Designing a minibinder against a Bacteroidota HIT family protein

The target is a HIT family protein from Bacteroidota, possibly a single domain of it: MSEMSVTCPFCNLKGEIEIICETENCIAFYDGFPVNPGHALVIPKRHIANYFELSCEEIQEMQIVLRRVKGIIDERYHPDGFNIGVNVNEAAGQSVFHVHMHLIPRYKDDVENPKGGVRGVIPHKQKY

Starting minibinder: SKQAAKEAALEILIEGMKLLAKIATEPWQKGYEKAKKVGGKAGRKIMKAARKTFFAIFDLKRKLRQLYEAIENQ

Predicted structure:
């Protein structure tokens, strides 16, 4: 079988998934289980599990796509901020082993105490 | 049959999620533009109300997606 896994949901996006934009090596779409309105994923088209194994060209292209997606989300959803992150390996909560970068729009008062941001990946250590 | 009922349920959920996406975006945009035009404290109150409605629809769509995945994985 090709390295594009037939069971990988990011190699074969379901028809109900809303694609935001697509470039030569990257694709962006709204997350199927969004945490906030406009939650998007930016992924390489190549099936690769580990973010640190992406080529420099893939990383650059993903950043270009991320900025384009942010602009589209700004116009559609008017968020007040963003969190950006990648889960790498099971220990960090990666459950789909195809690189995906989260762009999570944030809205004023969407949580009571947002200070700390991504430090909340360990919830009891978010506040400092 | 059980398979036919499963696929019908999945199709209904997909159409429900599409409908929720369609009915959520335009009212949110209109609420945002009204809040911006009004401005100040009144504008912030309008924005808060519009956002609450938008998040409620978003949460419902998310729950429909969770049900879809649960049925699909049976």
């Amino acid at each position: 079988m090709s390295e594009m896994s037939v069971t990988c949901p990011f190699c074969n996006l379901k028809g109900e998934i809303e694609i935001i934009c697509e470039t030569e090596n990257c694709i962006a779409f709204y997350d199927g289980f969004p945490v906030n309105p406009g939650h998007a994923l930016v992924i390489p088209k190549r099936h690769i599990a580990n973010y640190f194994e992406l080529s420099c060209e893939e990383i650059q292209e993903m950043q270009i796509v991320l900025r384009r997606v942010k602009g589209i989300i700004d116009e559609r959803y008017h968020p007040d901020g963003f969190n950006i992150g990648v889960n790498v390996n099971e220990a960090a909560g990666q459950s789909v082993f195809h690189v995906h970068m989260h762009l999570i729009p944030r809205y004023k008062d969407d949580v009571e105490n947002p200070k700390g941001g991504v430090r909340g990946v360990i919830p009891h250590k978010q506040k400092y | 049959s059980k398979q036919a009922a499963k696929e019908a349920a999945l199709e209904i959920l997909i159409e429900g999620m599409k409908l929720l996406a369609k009915i959520a975006t335009e009212p949110w945009q209109k609420g945002y533009e009204k809040a911006k035009k009004v401005g100040g404290k009144a504008g912030r109150k309008i924005m808060k109300a519009a956002r609450k409605t938008f998040f409620a629809i978003f949460d419902l769509k998310r729950k429909l997606r969770q049900l879809y995945e649960a049925i699909e994985n049976q």

All the complexes described here were modeled, and the binding outcomes are predictions drawn from those models, with nothing measured.

Trial 1. Adding E33K to the binder was predicted to make binding tighter. The starting design had no reliable placement on the target, whereas this variant settled into one. Yet Lys33, on the binder's first helix, made no consistent contact with the target, so direct interactions did not explain the gain. Reversing the charge may have acted through longer-range electrostatics or through the binder's own fold. The change was kept, and this variant became the running best.

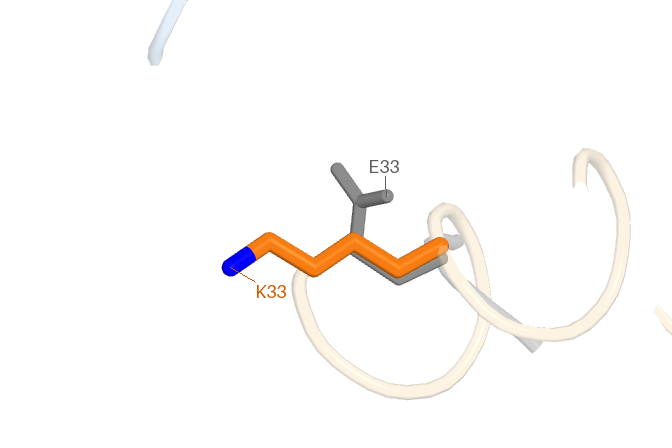
E33K in close-up, with the old side chain gray and the new one orange; target residues are blue in the close-ups, but none lies near enough to appear here. Each close-up shows one of several predicted models, with close polar atoms joined by dashes; the text counts only contacts that most of the models share.

Trial 2. The F54K variant was modeled as a far weaker binder than the running best. Phe54, on the second helix, had rested against the target's Pro37 and Tyr77, and with lysine there the complex was no longer well defined. Proline and tyrosine rings offer a largely nonpolar surface that suits an aromatic partner. Lysine probably both removed that fit and brought a charge to a spot where it would be poorly solvated. Phe54 stayed.

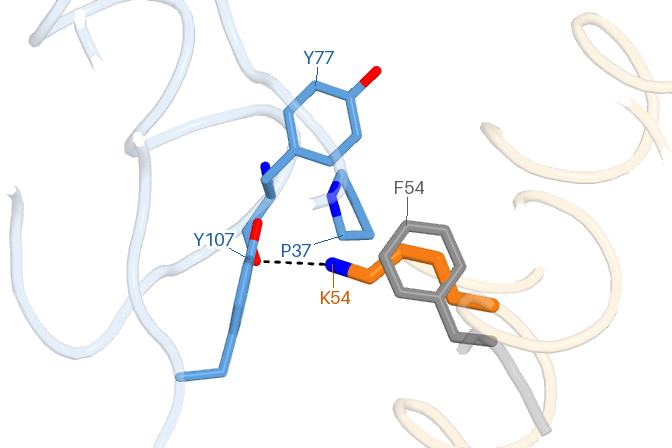
The binder's F54K change, with target residues Pro37, Tyr77 and Tyr107.

Trial 3. Introduced into the second helix, R65L was a neutral change for predicted binding. Arg65 had formed a salt bridge with the target's Glu16 and lain against its Gly32 and Phe33, but it also sat near the positive charge of target Lys14. Leucine kept only the Phe33 contact. Losing an attraction and a repulsion together may have roughly cancelled out. The running best kept its arginine.

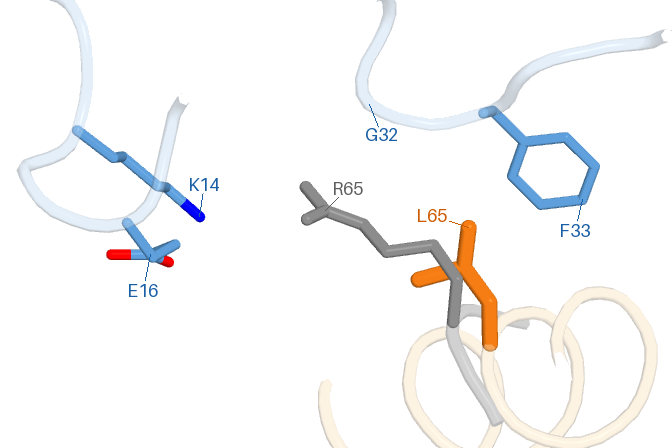
R65L on the binder, beside the target's Lys14, Glu16, Gly32 and Phe33.

Trial 4. With Y68H, the computed affinity of the binder for the target stayed about where it was. Tyr68, late in the second helix, had only grazed target Glu16, and histidine found no lasting partner. Elsewhere, binder Arg65 gained a hydrogen bond to the backbone of target Gly32, while binder Phe55 lost touch with target Asp110 and binder Arg62 lost its hydrogen bond to the backbone of target Pro34. These rearrangements apparently balanced, and the change was not kept.

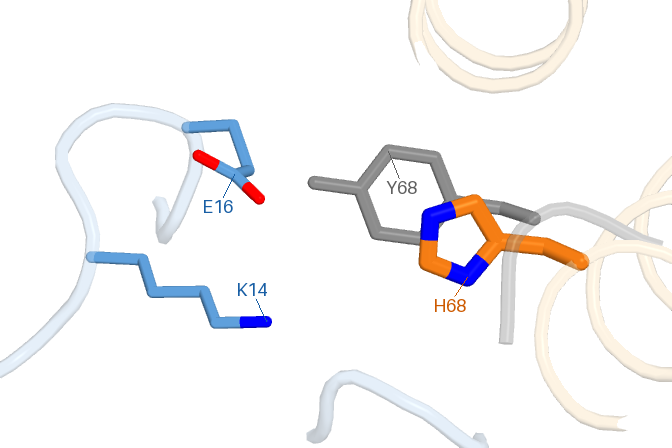
Y68H on the binder, shown with Lys14 and Glu16 of the target.

Trial 5. Following E72S, the binder was expected to bind about as strongly as before. Glu72, near the end of the second helix, had made a salt bridge with target Lys14, and serine made no regular contact in its place. Ion pairs at the rim of an interface often contribute little because water competes for both charges, which could be why this one was dispensable. The running best was unchanged.

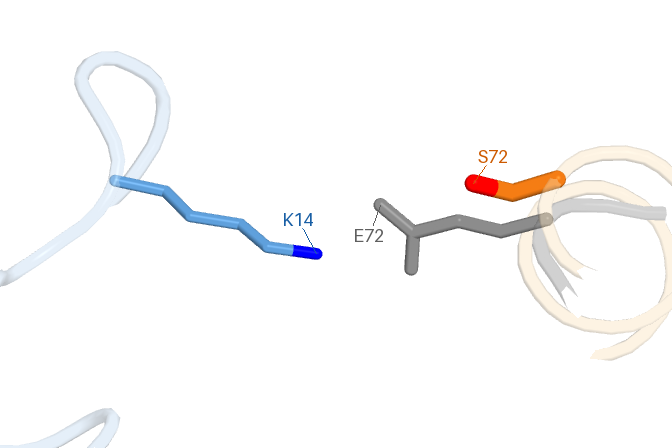
The E72S change and the target's Lys14.

Trial 6. Adding Y32T was predicted to make binding much weaker. Tyr32, on the first helix, had leaned on target His78, and the threonine variant could not be placed on the target with confidence. A tyrosine ring can reach out and present a broad face to a histidine. Threonine is short, and its branching next to the backbone also makes it less comfortable in a helix, so either property could have contributed. Tyr32 was retained.

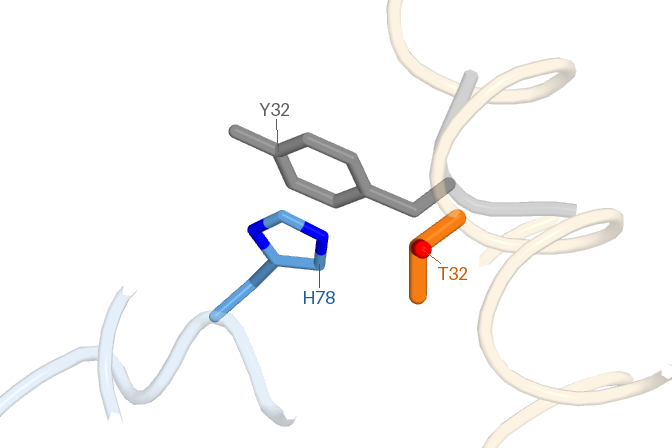
Binder position 32 with the Y32T change, next to target His78.

Trial 7. The Q29E variant came out as a far weaker predicted binder than the running best. Gln29, on the first helix, had hydrogen bonded to the backbone of target Arg76, and with glutamate no dependable binding mode emerged. The two side chains are almost the same shape, but glutamine's amide can donate a hydrogen bond and a charged carboxylate cannot. If the partner was the backbone carbonyl, as seems likely, the change turned an attraction into a repulsion. It was discarded.

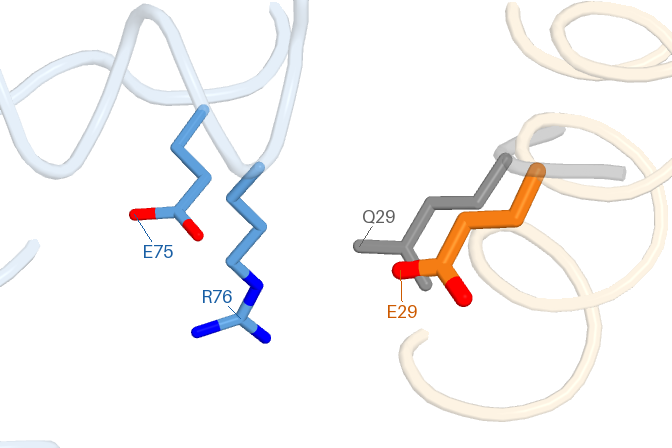
Q29E, with the variant laid onto the earlier design's pose, near target residues Glu75 and Arg76.

Trial 8. Introduced into the binder, F54N was a setback for predicted binding. The phenyl ring that had covered target Pro37 and Tyr77 gave way to a small polar amide, and the binder's position became uncertain. Asparagine is uncharged, so the result with lysine was probably not about charge alone: losing the large nonpolar surface seemed costly in itself. The running best kept Phe54.

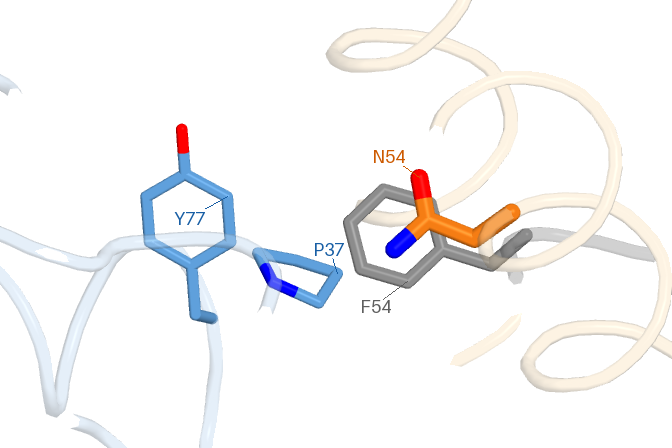
F54N on the binder, with the target's Pro37 and Tyr77.

Trial 9. With Q29N, the modeled affinity fell. Asparagine has the same amide that Gln29 had used to reach the backbone of target Arg76, but carries it on a chain one carbon shorter, and this variant also lacked a well-defined complex. Taken with the glutamate result, that suggested the position needed both a hydrogen bond donor and enough length to deliver it. Glutamine stayed.

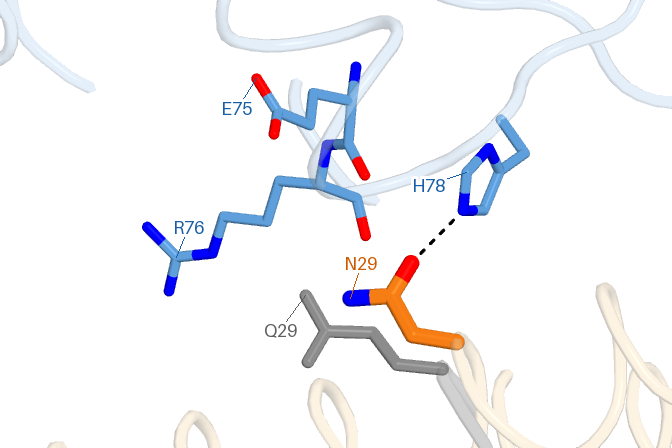
The Q29N change, alongside target residues Glu75, Arg76 and His78.

Trial 10. Following F58Y, the binder was predicted to bind far more strongly. Phe58, on the second helix, had lain along the target loop from Pro34 through Pro37, whereas Tyr58 touched only Pro34, and the whole binder shifted. On the first helix, Ile14 now met target Gly15, and Met17 and Lys18 met target Glu16. In exchange, binder Arg51 lost a salt bridge to target Asp80, binder Phe54 left target Tyr77, and binder Phe55 left target Pro37. The gain plausibly came from this new seating more than from any contact of the tyrosine itself. F58Y joined E33K in the running best.

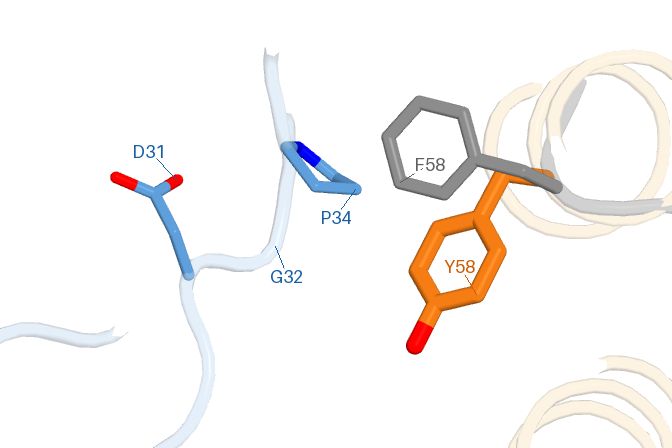
F58Y, with the earlier binder laid onto the new pose, and target residues Asp31, Gly32 and Pro34.

Trial 11. The Y58M variant was about the same as the running best in computed binding. Methionine sat against target Pro34 just as tyrosine had, which implied that neither the hydroxyl nor the aromatic ring was essential. A flexible, nonpolar chain could evidently cover the proline too, though that contact did not explain why phenylalanine had done so much less well. Tyr58 was carried forward.

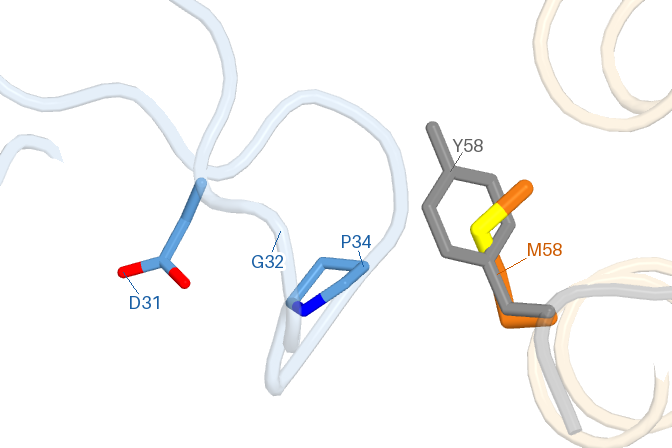
Y58M on the binder, shown with the target's Asp31, Gly32 and Pro34.

Trial 12. Introduced into the second helix, E69S was neutral for modeled binding. Glu69 had paired with target Lys14 in a salt bridge, and serine had no persistent target contact. As at position 72, removing an acidic partner of this lysine made little difference, consistent with an exposed ion pair of modest value. The running best kept Glu69.

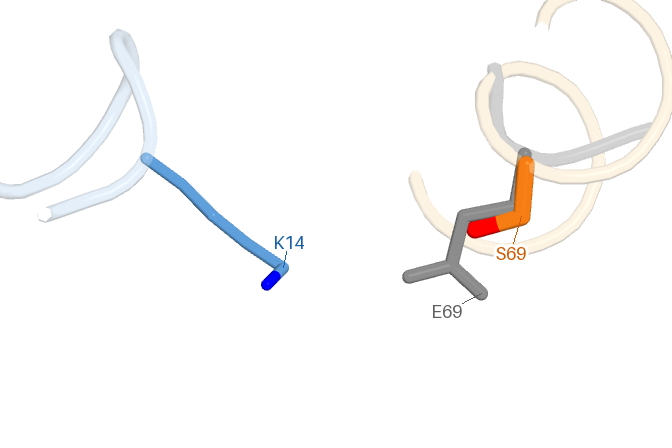
Binder position 69 with the E69S change, and target Lys14.

Trial 13. With F54Y, the predicted affinity held roughly steady. In the shifted arrangement, Phe54 rested on target Pro34 and Pro37, and tyrosine kept both contacts. Aromatic faces fit well against proline rings, and the added hydroxyl seemed to be accommodated without offering anything further. The change was not adopted.

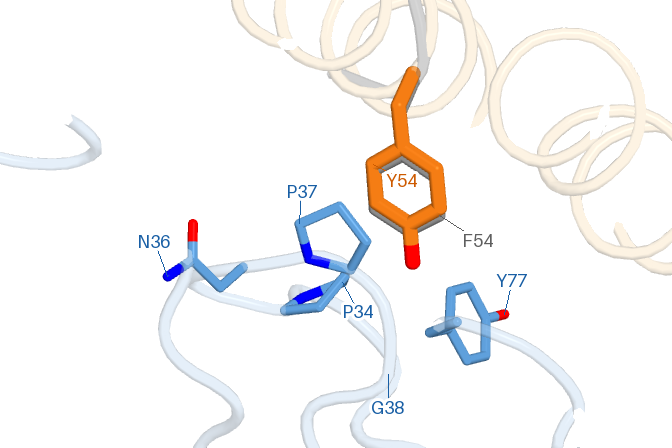
F54Y amid target residues Pro34, Asn36, Pro37, Gly38 and Tyr77.

Trial 14. Following F54A, the binder was expected to bind much more weakly. Alanine left only a methyl group where the ring had met target Pro34 and Pro37, and the model no longer gave a trustworthy placement. Since alanine is nonpolar and favors helices, the loss pointed to missing bulk against the prolines as the likely cause. Phe54 remained.

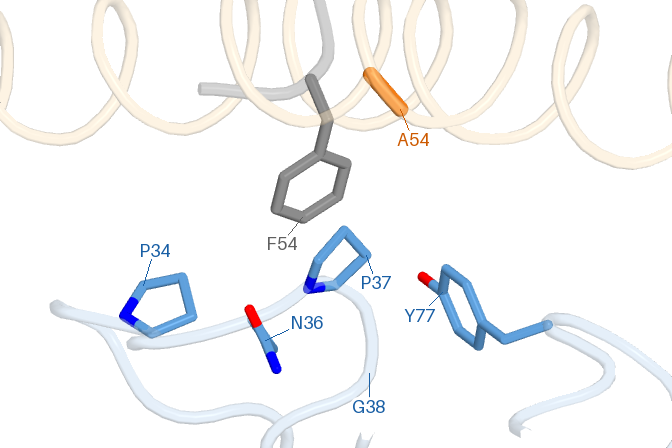
The F54A change, with Pro34, Asn36, Pro37, Gly38 and Tyr77 of the target.

Trial 15. Adding F54T made computed binding far weaker. Threonine only brushed target Pro37 and lost the contact that phenylalanine had made with Pro34. The neighboring binder residue, Phe55, picked up a contact with Pro37, but that evidently did not compensate. Lysine, asparagine, alanine and threonine had all fallen short while tyrosine was tolerated, suggesting that this site wanted a large aromatic ring. The change was dropped.

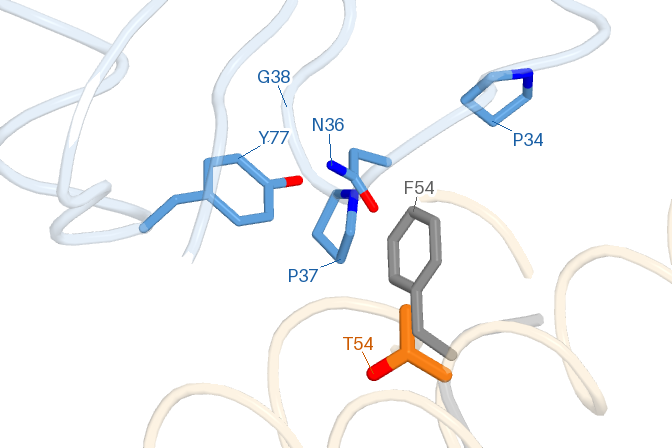
F54T on the binder, near the target's Pro34, Asn36, Pro37, Gly38 and Tyr77.

Trial 16. The R51N variant was predicted to be a much weaker binder than the running best. Arg51, on the second helix, had stretched across target Pro37 and Asp110, while asparagine scarcely reached Pro37. Binder Trp28 also lost its hydrogen bond to the backbone of target Tyr77, and binder Arg44 its salt bridge with target Asp109, although binder Tyr32 gained a contact with target Tyr107. Arginine's length and positive charge probably suited a proline flanked by an acidic loop, and may have steadied the surrounding contacts. Arg51 was kept.

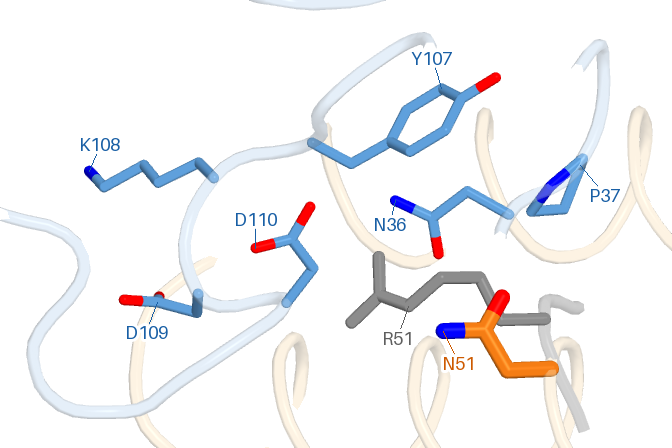
R51N with target residues Asn36, Pro37, Tyr107, Lys108, Asp109 and Asp110.

Trial 17. Introduced into the first helix, P27L was an improvement for predicted binding. Neither proline nor leucine made a consistent contact with the target, so the interface offered no direct explanation. Proline constrains the backbone and lacks the amide hydrogen used in helical hydrogen bonds, and replacing it may have helped position the binder's neighboring Trp28 and Gln29. The change was carried forward.

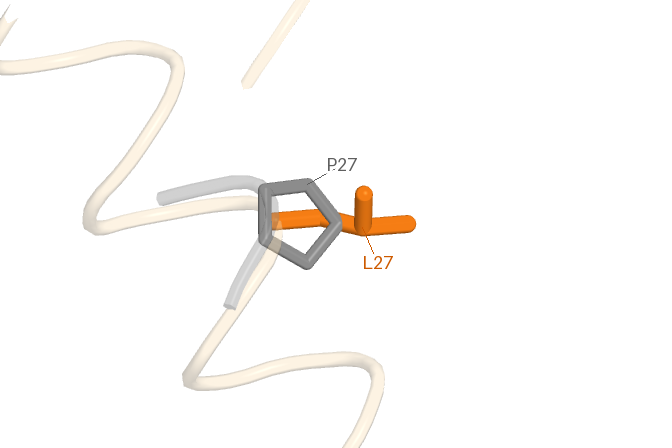
P27L on the binder, with no target residue close enough to be drawn.

The best design overall combined E33K, F58Y and P27L. It had a confidently modeled interface and was predicted to bind far better than the starting design.

Final sequence: SKQAAKEAALEILIEGMKLLAKIATELWQKGYKKAKKVGGKAGRKIMKAARKTFFAIYDLKRKLRQLYEAIENQ

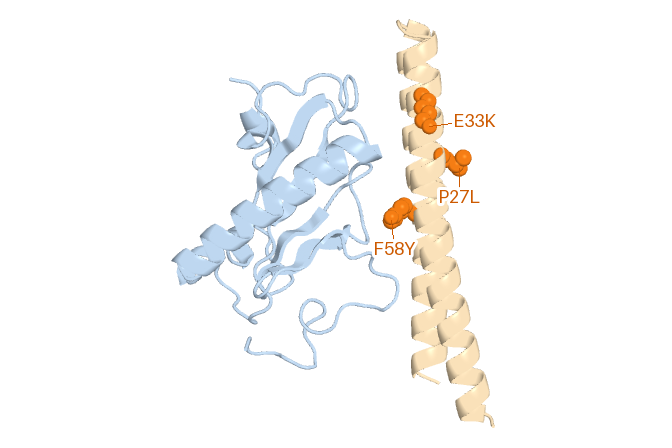
The whole final complex, with the target pale blue, the binder pale orange and the side chains that differ from the start shown as orange spheres.

Taken together, the predictions favored a binder that covered the target's Pro34 to Pro37 loop with large side chains from its second helix. Position 54 called for an aromatic ring, phenylalanine or tyrosine, and position 58 did well with tyrosine or methionine against Pro34. At position 51, a long arginine spanning target Pro37 and Asp110 was strongly preferred to asparagine. On the first helix, the models favored Gln29 for its hydrogen bond to the backbone of target Arg76, and Tyr32 against target His78. In the final model, binder Thr25 and Trp28 also engaged target Tyr77, and binder Ile14, Met17 and Lys18 lay against target Glu16, but those positions were never varied.

Away from direct contact, the predictions preferred lysine to glutamate at binder position 33 and leucine to proline at 27. They were largely indifferent to the individual changes at 65, 68, 69 and 72, even where a salt bridge was lost. The choices they argued against were a small or charged residue at 54, an acid or a shorter amide at 29, and a short polar side chain at 32 or 51.